The target is a bacterial plasmid stabilization system protein of the RelE/ParE family.

Target sequence: MKQVVFHPLAEKELIDAAIYYEGQEPDLGEKYLAEVGQAVSFIAQYPEAGFIVRGSLRRLTLPKFPYYLLYRVLGNAQIRVLAVAHHKRRPKYWVDRE

Starting antibody Fv, numbered sequentially along each chain: VH: EVQLVQSGPELKKPGASVKVSCKASGYTFTWDTMNWVRQAPGQGLEWMGWILTFPSNPTYADDFKGRFVFSLDTSVSTAYLQISSLKAEDTAVYYCERFVNESNWGQGTLVTVSS VL: DIQVTQSPSSLSASVGDRVTITCITSTDINSVINWYQQKPGKVPKLLISGTSNLQPGVPSRFSGSGSGTDFTLTISSLQPEDVATYYCLQATITSATFGQGTKVEIK

The predicted pose of the binder on its target:
């Protein structure tokens, strides 16, 4: 029972990027959301698949979009997505998210 | 608690279509996928692809792009595999599979295509 | 697509033997390996998820290891009930691929 929960700022990042991509090309926002959904499903199935950044903090790079998911595996198989980050963002801009 | 119950066996002629259903019980709407796996008689397992449940989006393995269509009806927690223009080599058991804490497999649906 | 090569295609061993099955993959980016057991007429059963995570109810004689593109399933002491075909599956965010299977028999 792997439950994935988004930090509010990560959810905003997700929505903002989807809106941006849909503005660039029809259906591109939808394709972006589908890829994020596949990545979320992947970490729900395989919580330890992401590269260890520090401690319990892991990242998973999306295959077709320049984003990564930053997430933490918590007790009771809960997973918290702390960021949906463009890889051009300042390193560790998410450092204060829990 | 998750159970996947598939529709019954099908006997079809070449050129026909078939639609296999996979109903999930204990299913909650989450970020997950329903996998489809084929096993021809006496052969190994083949991953056909999956359908993401939200947003609904199918992904197909290369050998299954074309005549194979995945769909989902979330109102009845049911995934579908449709195969068009059936060929004899489509004869196989078709499984649905969903990973929720552990791997959950449907019982399989035998599709037989013969002249 | 991902290519997965599983070896050997079949093996025969005595009760108590250590059995090793290998799975070589074409890519290691954002990927995991699962191991499945399938007995004749039965649906596949997941033994190991995420390379090394033993599933509940699976005997401790089963273990998984590996990294990069090289992965193994080990049965430390083969038992009669372990006669089956074993499959690895490599999963990525966008794809999955089964190995060809390894049929395990008792001598």
């Amino acid at each position: 029972m792997k439950q994935v929960v988004f930090h509010p700022l990560a959810e905003k990042e997700l929505i903002d990027a989807a809106i941006y991509y849909e503005g660039q090309e029809p259906d591109l926002g939808e394709k972006y959301l589908a890829e994020v959904g596949q990545a979320v499903s992947f970490i729900a199935q395989y919580p330890e698949a992401g590269f260890i950044v520090r401690g319990s903090l892991r990242r998973l790079t999306l295959p077709k979009f320049p984003y990564y998911l930053l997430y933490r595996v918590l007790g009771n198989a809960q997973i918290r997505v702390l960021a949906v980050a463009h890889h051009k963002r300042r390193p560790k801009y998410w450092v204060d998210r829990e | 608690e998750v159970q996947l119950v598939q529709s019954g066996p099908e006997l079809k002629k070449p050129g026909a279509s078939v639609k296999v259903s996979c109903k999930a019980s204990g299913y909650t709407f989450t970020w997950d996928t329903m996998n489809w796996v084929r096993q021809a008689p006496g052969q190994g397992l083949e991953w056909m692809g999956w359908i993401l449940t939200f947003p609904s989006n199918p992904t197909y393995a290369d050998d299954f792009k074309g005549r194979f269509v995945f769909s989902l009806d979330t109102s009845v927690s049911t995934a579908y595999l449709q195969i068009s223009s059936l060929k004899a080599e489509d004869t196989a058991v078709y499984y649905c599979e969903r990973f929720v804490n552990e791997s959950n497999w449907g019982q399989g649906t035998l599709v037989t295509v013969s002249s | 697509d991902i290519q997965v090569t599983q070896s050997p295609s079949s093996l025969s061993a005595s009760v108590g033997d250590r059995v090793t099955i290998t799975c070589i993959t074409s890519t290691d980016i954002n990927s995991v390996i699962n191991w499945y057991q399938q007995k004749p007429g039965k649906v596949p059963k997941l033994l190991i998820s995420g390379t090394s995570n033993l599933q509940p109810g699976v005997p401790s004689r089963f273990s998984g290891s590996g990294s990069g593109t090289d992965f193994t399933l080990t049965i430390s002491s083969l038992q009669p009930e372990d006669v089956a075909t074993y499959y690895c599956l490599q999963a990525t965010i966008t794809s999955a691929t089964f190995g060809q299977g390894t049929k395990v028999e008792i001598k």

All structures and effects on binding described here are predicted by computation, and none is measured.

## Candidate 1: light-chain Ala91Val

The light-chain mutation Ala91Val, in CDR-L3, is expected to help. Alanine rests against target Tyr46, and valine keeps that contact while also reaching target Phe42. The larger nonpolar side chain probably fills the space beside these aromatic rings more fully. Elsewhere, heavy-chain Trp50 gains a hydrogen bond to target Gln38, and heavy-chain Asn101 loses one to the backbone of target Lys2. Val91 is carried forward.

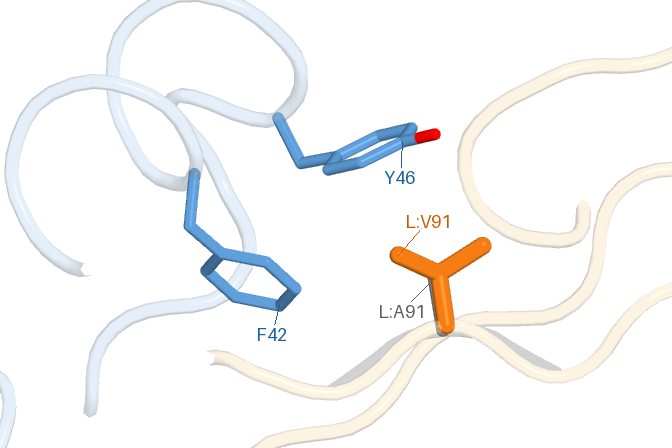
Light-chain Ala91Val beside target Phe42 and Tyr46, with the old side chain in gray, the new one in orange and target residues in blue. These views use one predicted model apiece and draw its polar contacts as dashes; a bond that most other predictions lack is treated as absent in the text.

## Candidate 2: light-chain Ile93Glu

With light-chain Ile93Glu, also in CDR-L3, the modelled interaction gets much weaker than in the best design so far. Isoleucine nestles among target Gln38, Ala39, Phe42, Leu60 and Pro63, whereas glutamate loses Gln38 and Leu60. Light-chain Asn30 also gives up its hydrogen bond to the backbone of target Thr61. This patch is largely nonpolar and probably offers a charged group little in return for the water it must shed. Ile93 stays.

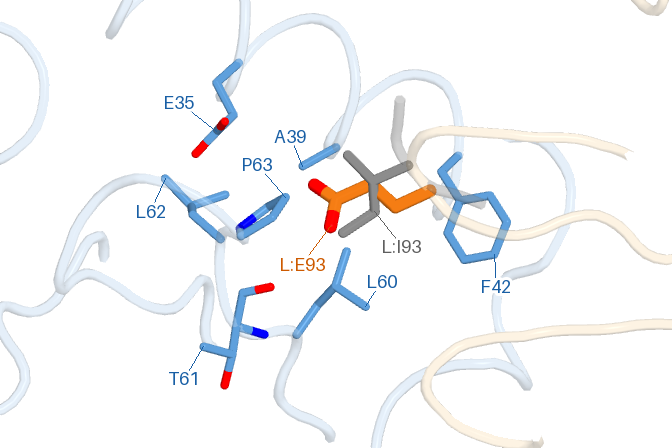
Light-chain Ile93Glu among target residues including Ala39, Phe42, Leu60 and Pro63.

## Candidate 3: light-chain Asn34Gly

Light-chain Asn34Gly, in CDR-L1, is expected to hurt badly. Asparagine lies against target Tyr46 and hydrogen-bonds to it, while glycine makes no lasting contact with the target. The bond between heavy-chain Trp50 and target Gln38 disappears too. The lost contacts may contribute, but glycine also makes a backbone more flexible and could unsettle the surrounding structure. Asn34 is retained.

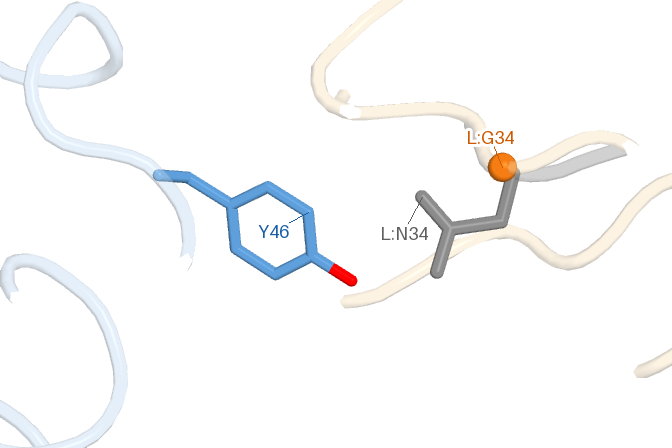
Light-chain Asn34Gly next to target Tyr46.

## Candidate 4: light-chain Gly50Ser

Light-chain Gly50Ser, in CDR-L2, leaves the modelled interaction about the same. Like glycine, serine only grazes target Tyr46, so its hydroxyl seems to find no useful partner. Heavy-chain Asp32 picks up a contact with target Met1, without evident benefit. The mutation is not kept.

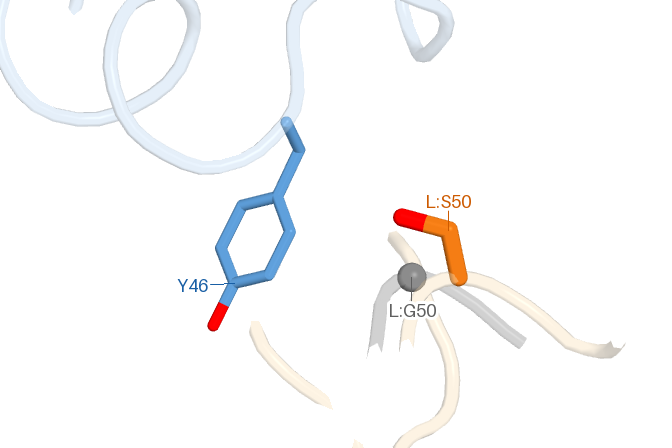
Light-chain Gly50Ser near target Tyr46.

## Candidate 5: light-chain Thr94Ile

Little change is expected from light-chain Thr94Ile in CDR-L3. Threonine just brushes target Gln38 and Pro63, and isoleucine settles more closely against that proline. The nonpolar pairing makes chemical sense, but it apparently adds too little to matter. Thr94 remains.

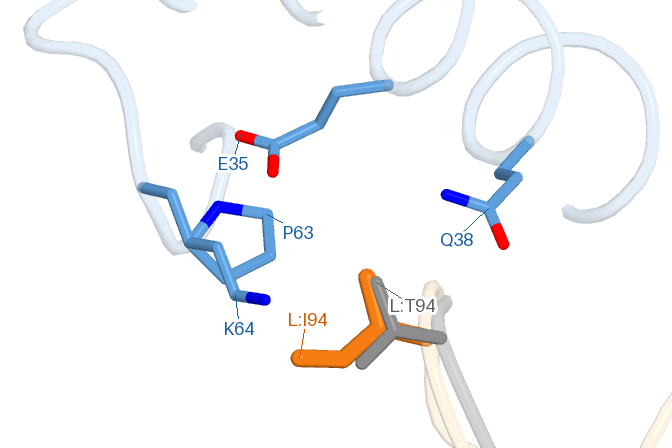
Light-chain Thr94Ile with target Glu35, Gln38, Pro63 and Lys64.

## Candidate 6: light-chain Gly50Leu

The modelled interaction holds roughly steady with light-chain Gly50Leu. Where glycine hardly reaches target Tyr46, leucine packs against both it and target Ala49. The added contact does not translate into a better result, perhaps because accommodating the larger side chain has a cost of its own. Gly50 stays.

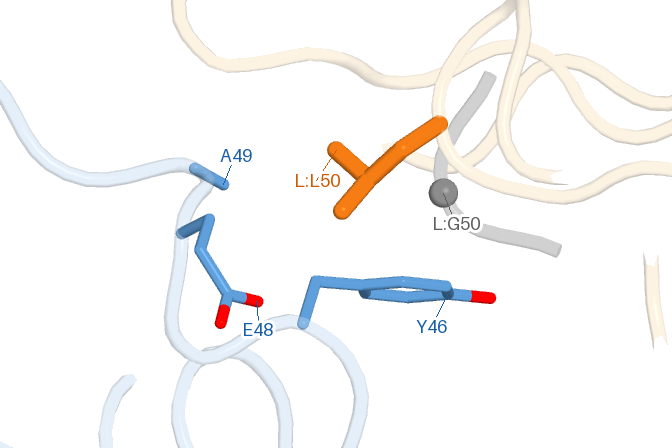
Light-chain Gly50Leu beside target Tyr46, Glu48 and Ala49.

## Candidate 7: heavy-chain Phe99Trp

Heavy-chain Phe99Trp, in CDR-H3, is expected neither to help nor to hurt. Phenylalanine lies against target Gln45, and the larger tryptophan ring keeps that contact while extending to target Met1. Chain ends are often mobile, which may limit the value of this extra reach. The design keeps Phe99.

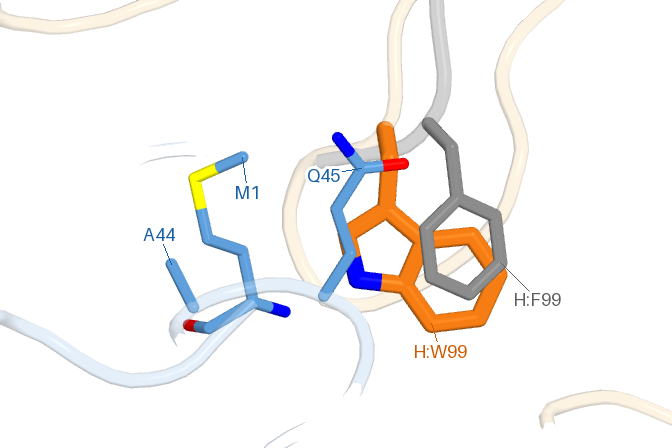
Heavy-chain Phe99Trp with target Met1, Ala44 and Gln45.

## Candidate 8: heavy-chain Thr33Arg

With heavy-chain Thr33Arg, in CDR-H1, the modelled interaction gets stronger. Threonine makes only glancing contact with target Ser41 and Gln45. Arginine hydrogen-bonds to target Gln38 and Ser41 and also packs against the serine. Its long side chain, tipped with hydrogen-bond donors, probably suits polar groups on the target helix that threonine cannot properly reach. Heavy-chain Pro55 loses contact with target Ala34, but this candidate becomes the best design so far.

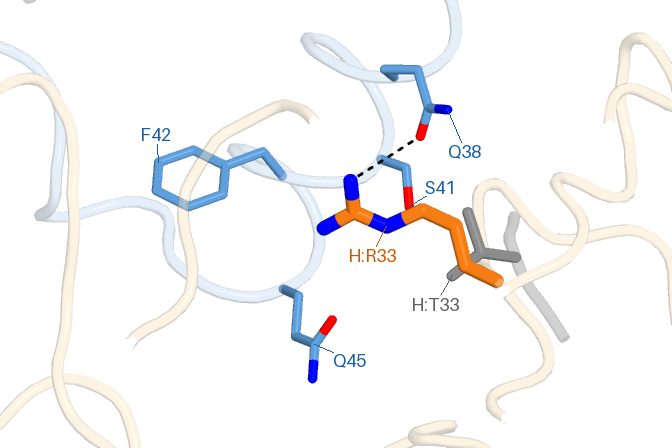
Heavy-chain Thr33Arg beside target Gln38, Ser41, Phe42 and Gln45.

## Candidate 9: light-chain Asn34Ser

Light-chain Asn34Ser makes little difference to the modelled interaction. Serine loses the hydrogen bond to target Tyr46 and scarcely touches that residue. Meanwhile, target Ser41 trades its hydrogen bond with heavy-chain Arg33 for one with the backbone of heavy-chain Asp32.

The bond to target Tyr46 thus appears dispensable, at least with heavy-chain Arg33 present. The earlier penalty for glycine may owe more to flexibility or to having no side chain at all. Light-chain Asn34 stays.

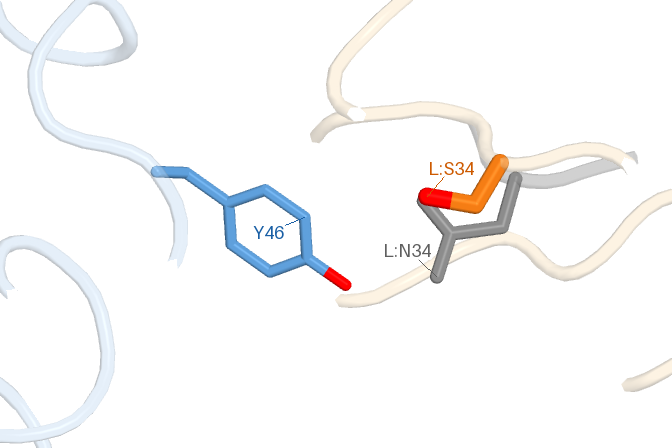
Light-chain Asn34Ser next to target Tyr46.

## Candidate 10: light-chain Ile93Phe

Light-chain Ile93Phe is expected to hurt a great deal. Phenylalanine meets the same target residues as isoleucine, namely Gln38, Ala39, Phe42, Leu60 and Pro63, and heavy-chain Pro55 regains target Ala34. The contacts alone therefore do not explain the result. A rigid, flat ring may simply fit this site less well than a smaller, branched side chain. Ile93 is retained.

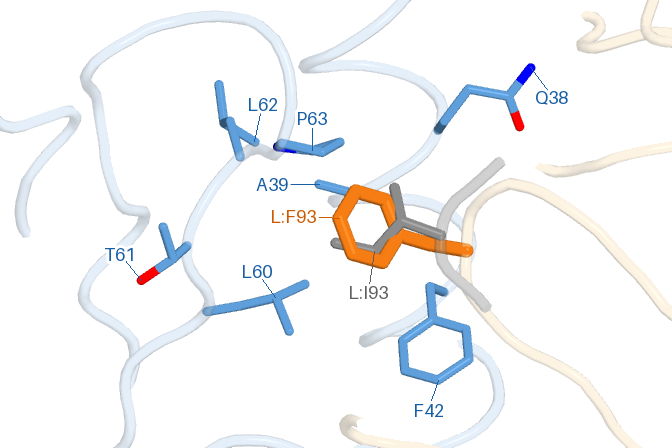
Light-chain Ile93Phe among target residues including Gln38, Ala39, Phe42, Leu60 and Pro63.

## Candidate 11: heavy-chain Thr59Asp + Asn101Tyr

The modelled interaction gets weaker with heavy-chain Thr59Asp + Asn101Tyr. In CDR-H2, aspartate preserves threonine's hydrogen bond to target Gln38 but adds a negative charge. In CDR-H3, tyrosine loses asparagine's hydrogen bond to the backbone of target Met1 and only skims that residue. Either the lost bond or the new charge could be responsible, since neither mutation is tested alone. Both are dropped.

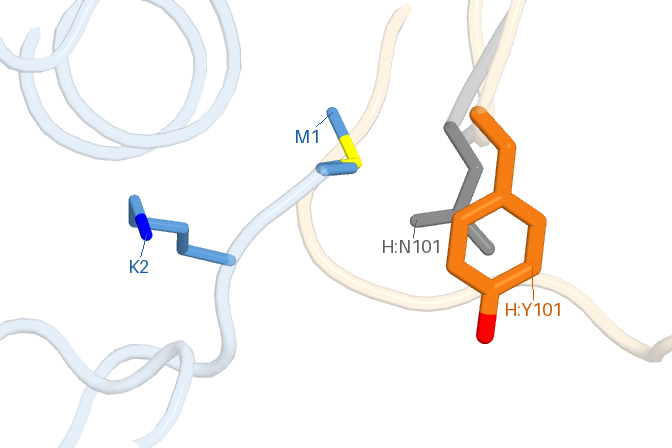
Heavy-chain Asn101Tyr near target Met1 and Lys2.

## Candidate 12: heavy-chain Thr59Ser + light-chain Gly50Glu

Together, heavy-chain Thr59Ser + light-chain Gly50Glu are expected to hurt. Serine keeps a hydroxyl, yet threonine's hydrogen bond to target Gln38 gives way to a faint contact. Glutamate packs against target Tyr46 but sits close to target Glu48, where the like charges may repel. Light-chain Asn34 also stops packing against target Tyr46. Each mutation has a plausible cost, and their shares cannot be separated. Neither is carried forward.

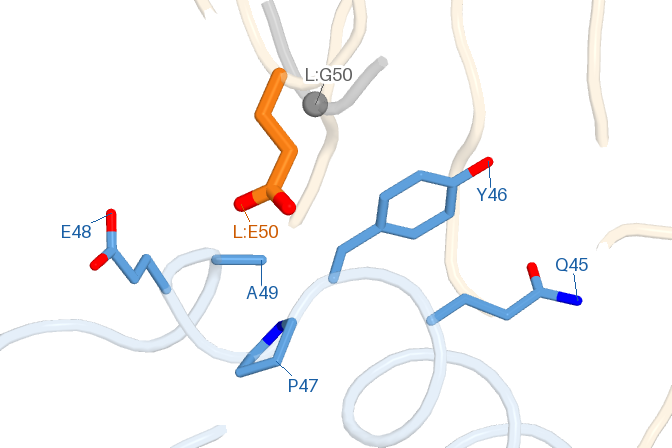
Light-chain Gly50Glu beside target residues including Tyr46, Glu48 and Ala49.

## Candidate 13: light-chain Ile93Thr

Light-chain Ile93Thr makes the modelled interaction weaker. Threonine holds on to target Ala39, Phe42 and Leu60 but loses target Gln38 and Pro63, while heavy-chain Pro55 recovers target Ala34. Threonine branches as isoleucine does, though it is shorter and more polar. That partial resemblance may explain why the penalty is milder than for glutamate or phenylalanine. Ile93 stays.

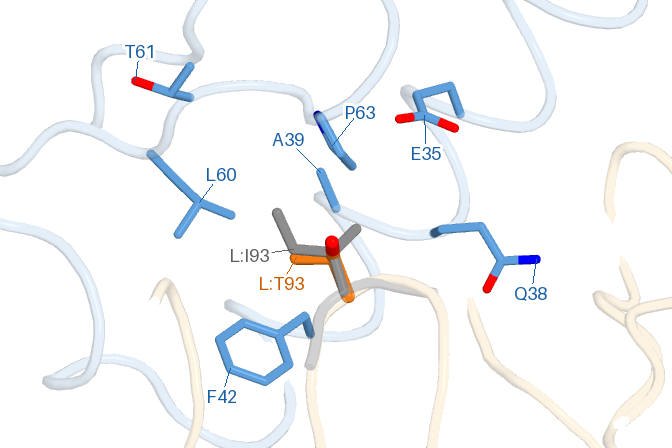
Light-chain Ile93Thr among target residues including Gln38, Ala39, Phe42, Leu60 and Pro63.

## Candidate 14: light-chain Ser31Phe

No appreciable change is expected from light-chain Ser31Phe in CDR-L1. Serine only brushes target Phe42, and phenylalanine does no more, while light-chain Asn34 loses its packing against target Tyr46. The position seems poorly placed to bring the aromatic rings together. Ser31 remains.

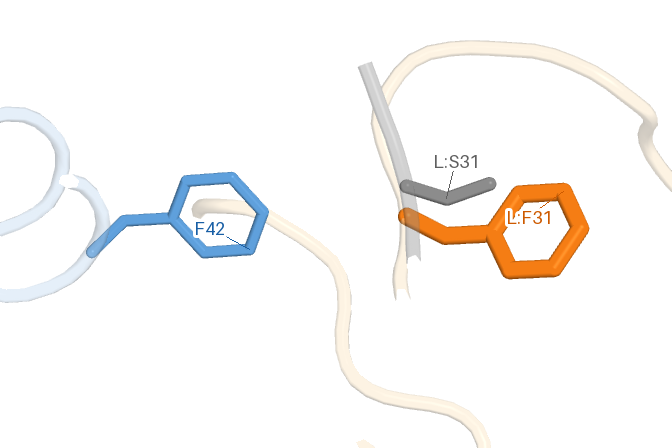
Light-chain Ser31Phe near target Phe42.

## Candidate 15: heavy-chain Asn57Tyr + light-chain Asn30Ile

The pair heavy-chain Asn57Tyr + light-chain Asn30Ile is expected to help. In CDR-H2, tyrosine keeps asparagine's contact with target Ala34 and extends along the helix to target Glu30. In CDR-L1, isoleucine gives up a hydrogen bond to the backbone of target Thr61, keeps target Leu60 and adds target Phe42. Broader packing probably outweighs the lost bond, though neither mutation can be credited individually. Both enter the best design so far.

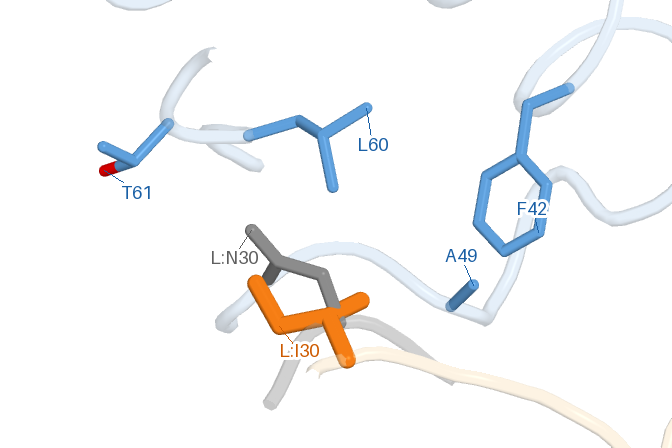
Light-chain Asn30Ile with target Phe42, Ala49, Leu60 and Thr61.

## Candidate 16: heavy-chain Asp32Ser

With heavy-chain Asp32Ser, in CDR-H1, the modelled interaction is essentially unchanged. Aspartate rests against target Met1, whereas serine only grazes target Met1 and Ser41. Its neighbors adjust: heavy-chain Trp31 gains target Val4 and loses target Gly37, and heavy-chain Arg33 regains a hydrogen bond to target Gln38 that the best design so far lacks. These gains and losses may cancel. Asp32 is retained.

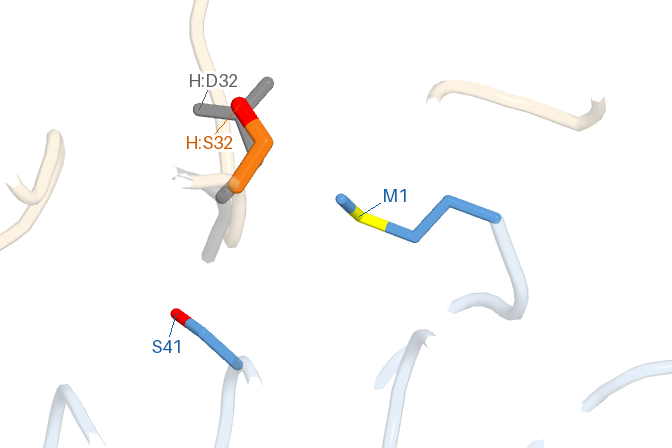
Heavy-chain Asp32Ser near target Met1 and Ser41.

## Candidate 17: light-chain Gly50Val

Light-chain Gly50Val is expected to hurt severely. Valine packs against target Tyr46, which glycine hardly touches, so the contacts give no reason for the penalty. Size alone is an unlikely cause, since the larger leucine is tolerated. Valine branches right next to the backbone and may strain the loop, although the tolerated serine and leucine are tested in an earlier design. Gly50 stays.

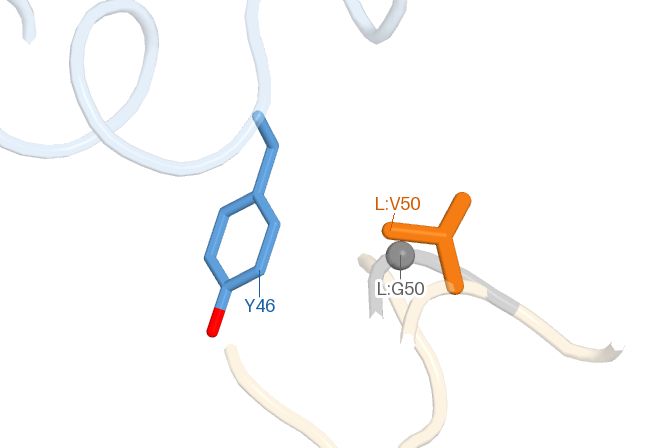
Light-chain Gly50Val beside target Tyr46.

## Candidate 18: heavy-chain Leu52Trp

The modelled interaction gets far weaker with heavy-chain Leu52Trp in CDR-H2. Leucine lies against target Ala34, Gly37 and Gln38, and tryptophan leaves them all for target Ser41. Heavy-chain Trp31 loses target Phe6 and Gly37, and heavy-chain Trp50 loses its hydrogen bond to target Gln38.

New hydrogen bonds to target Gln45, from heavy-chain Arg33 and the backbone of heavy-chain Phe99, do not compensate, nor does contact between heavy-chain Val100 and target Met1. The bulky ring probably shifts the way the heavy chain sits on the helix. Leu52 remains.

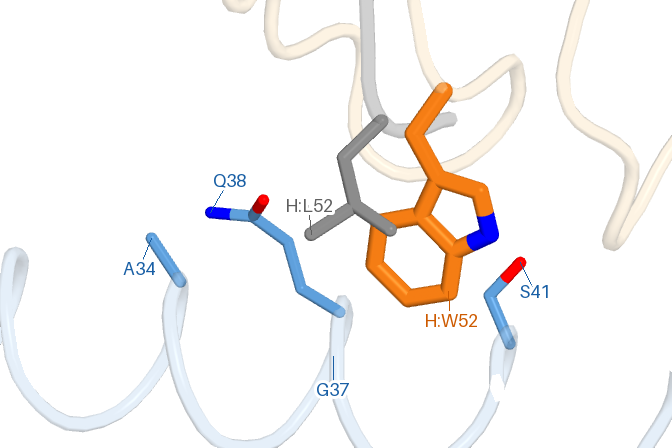
Heavy-chain Leu52Trp with target Ala34, Gly37, Gln38 and Ser41.

## The final design and what the target wants

Candidate 15 is the best design overall, with a modelled interaction far stronger than that of the starting antibody and a confidently predicted interface. It carries heavy-chain Thr33Arg + Asn57Tyr and light-chain Asn30Ile + Ala91Val.

Final sequence: VH: EVQLVQSGPELKKPGASVKVSCKASGYTFTWDRMNWVRQAPGQGLEWMGWILTFPSYPTYADDFKGRFVFSLDTSVSTAYLQISSLKAEDTAVYYCERFVNESNWGQGTLVTVSS VL: DIQVTQSPSSLSASVGDRVTITCITSTDIISVINWYQQKPGKVPKLLISGTSNLQPGVPSRFSGSGSGTDFTLTISSLQPEDVATYYCLQVTITSATFGQGTKVEIK

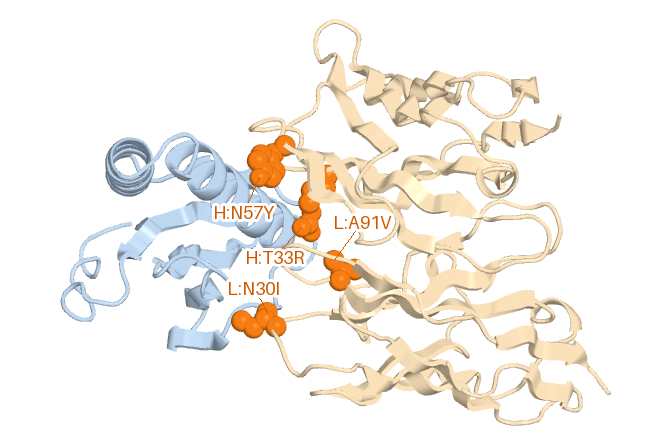
The whole final complex, with the target in pale blue, the binder in pale orange and the side chains that differ from the start as orange spheres.

The predictions favor branched, nonpolar side chains on the target patch formed by Phe42, Tyr46, Leu60 and Pro63. Light-chain Ile30, Val32, Val91 and Ile93 cover this surface. Light-chain position 93 appears to need both the shape and the nonpolar character of isoleucine, since charged, aromatic and smaller polar replacements all fare worse. Nearby, light-chain position 34 accepts asparagine or serine, but glycine is disfavored.

Along the target helix, the predictions favor close packing combined with hydrogen bonds. Medium-sized heavy-chain Leu52 fits over target Ala34 and Gly37, with further packing from heavy-chain Trp31, Pro55 and Tyr57, though the benefit of Tyr57 is seen only together with light-chain Ile30. Heavy-chain Arg33 and Trp50 supply hydrogen bonds to target Ser41 and Gln38, respectively. Heavy-chain position 99 takes phenylalanine or tryptophan against target Gln45, and heavy-chain Asn101 hydrogen-bonds to the backbone of target Met1.

The predictions argue against tryptophan at heavy-chain position 52 and valine at light-chain position 50. Less certainly, because the evidence comes from paired mutations, they also discourage placing a negative charge near target Glu48 or replacing heavy-chain Thr59 and Asn101. Several candidates add contact without any predicted gain, so this target appears to reward side chains whose shape and polarity suit each site more than it rewards bulk.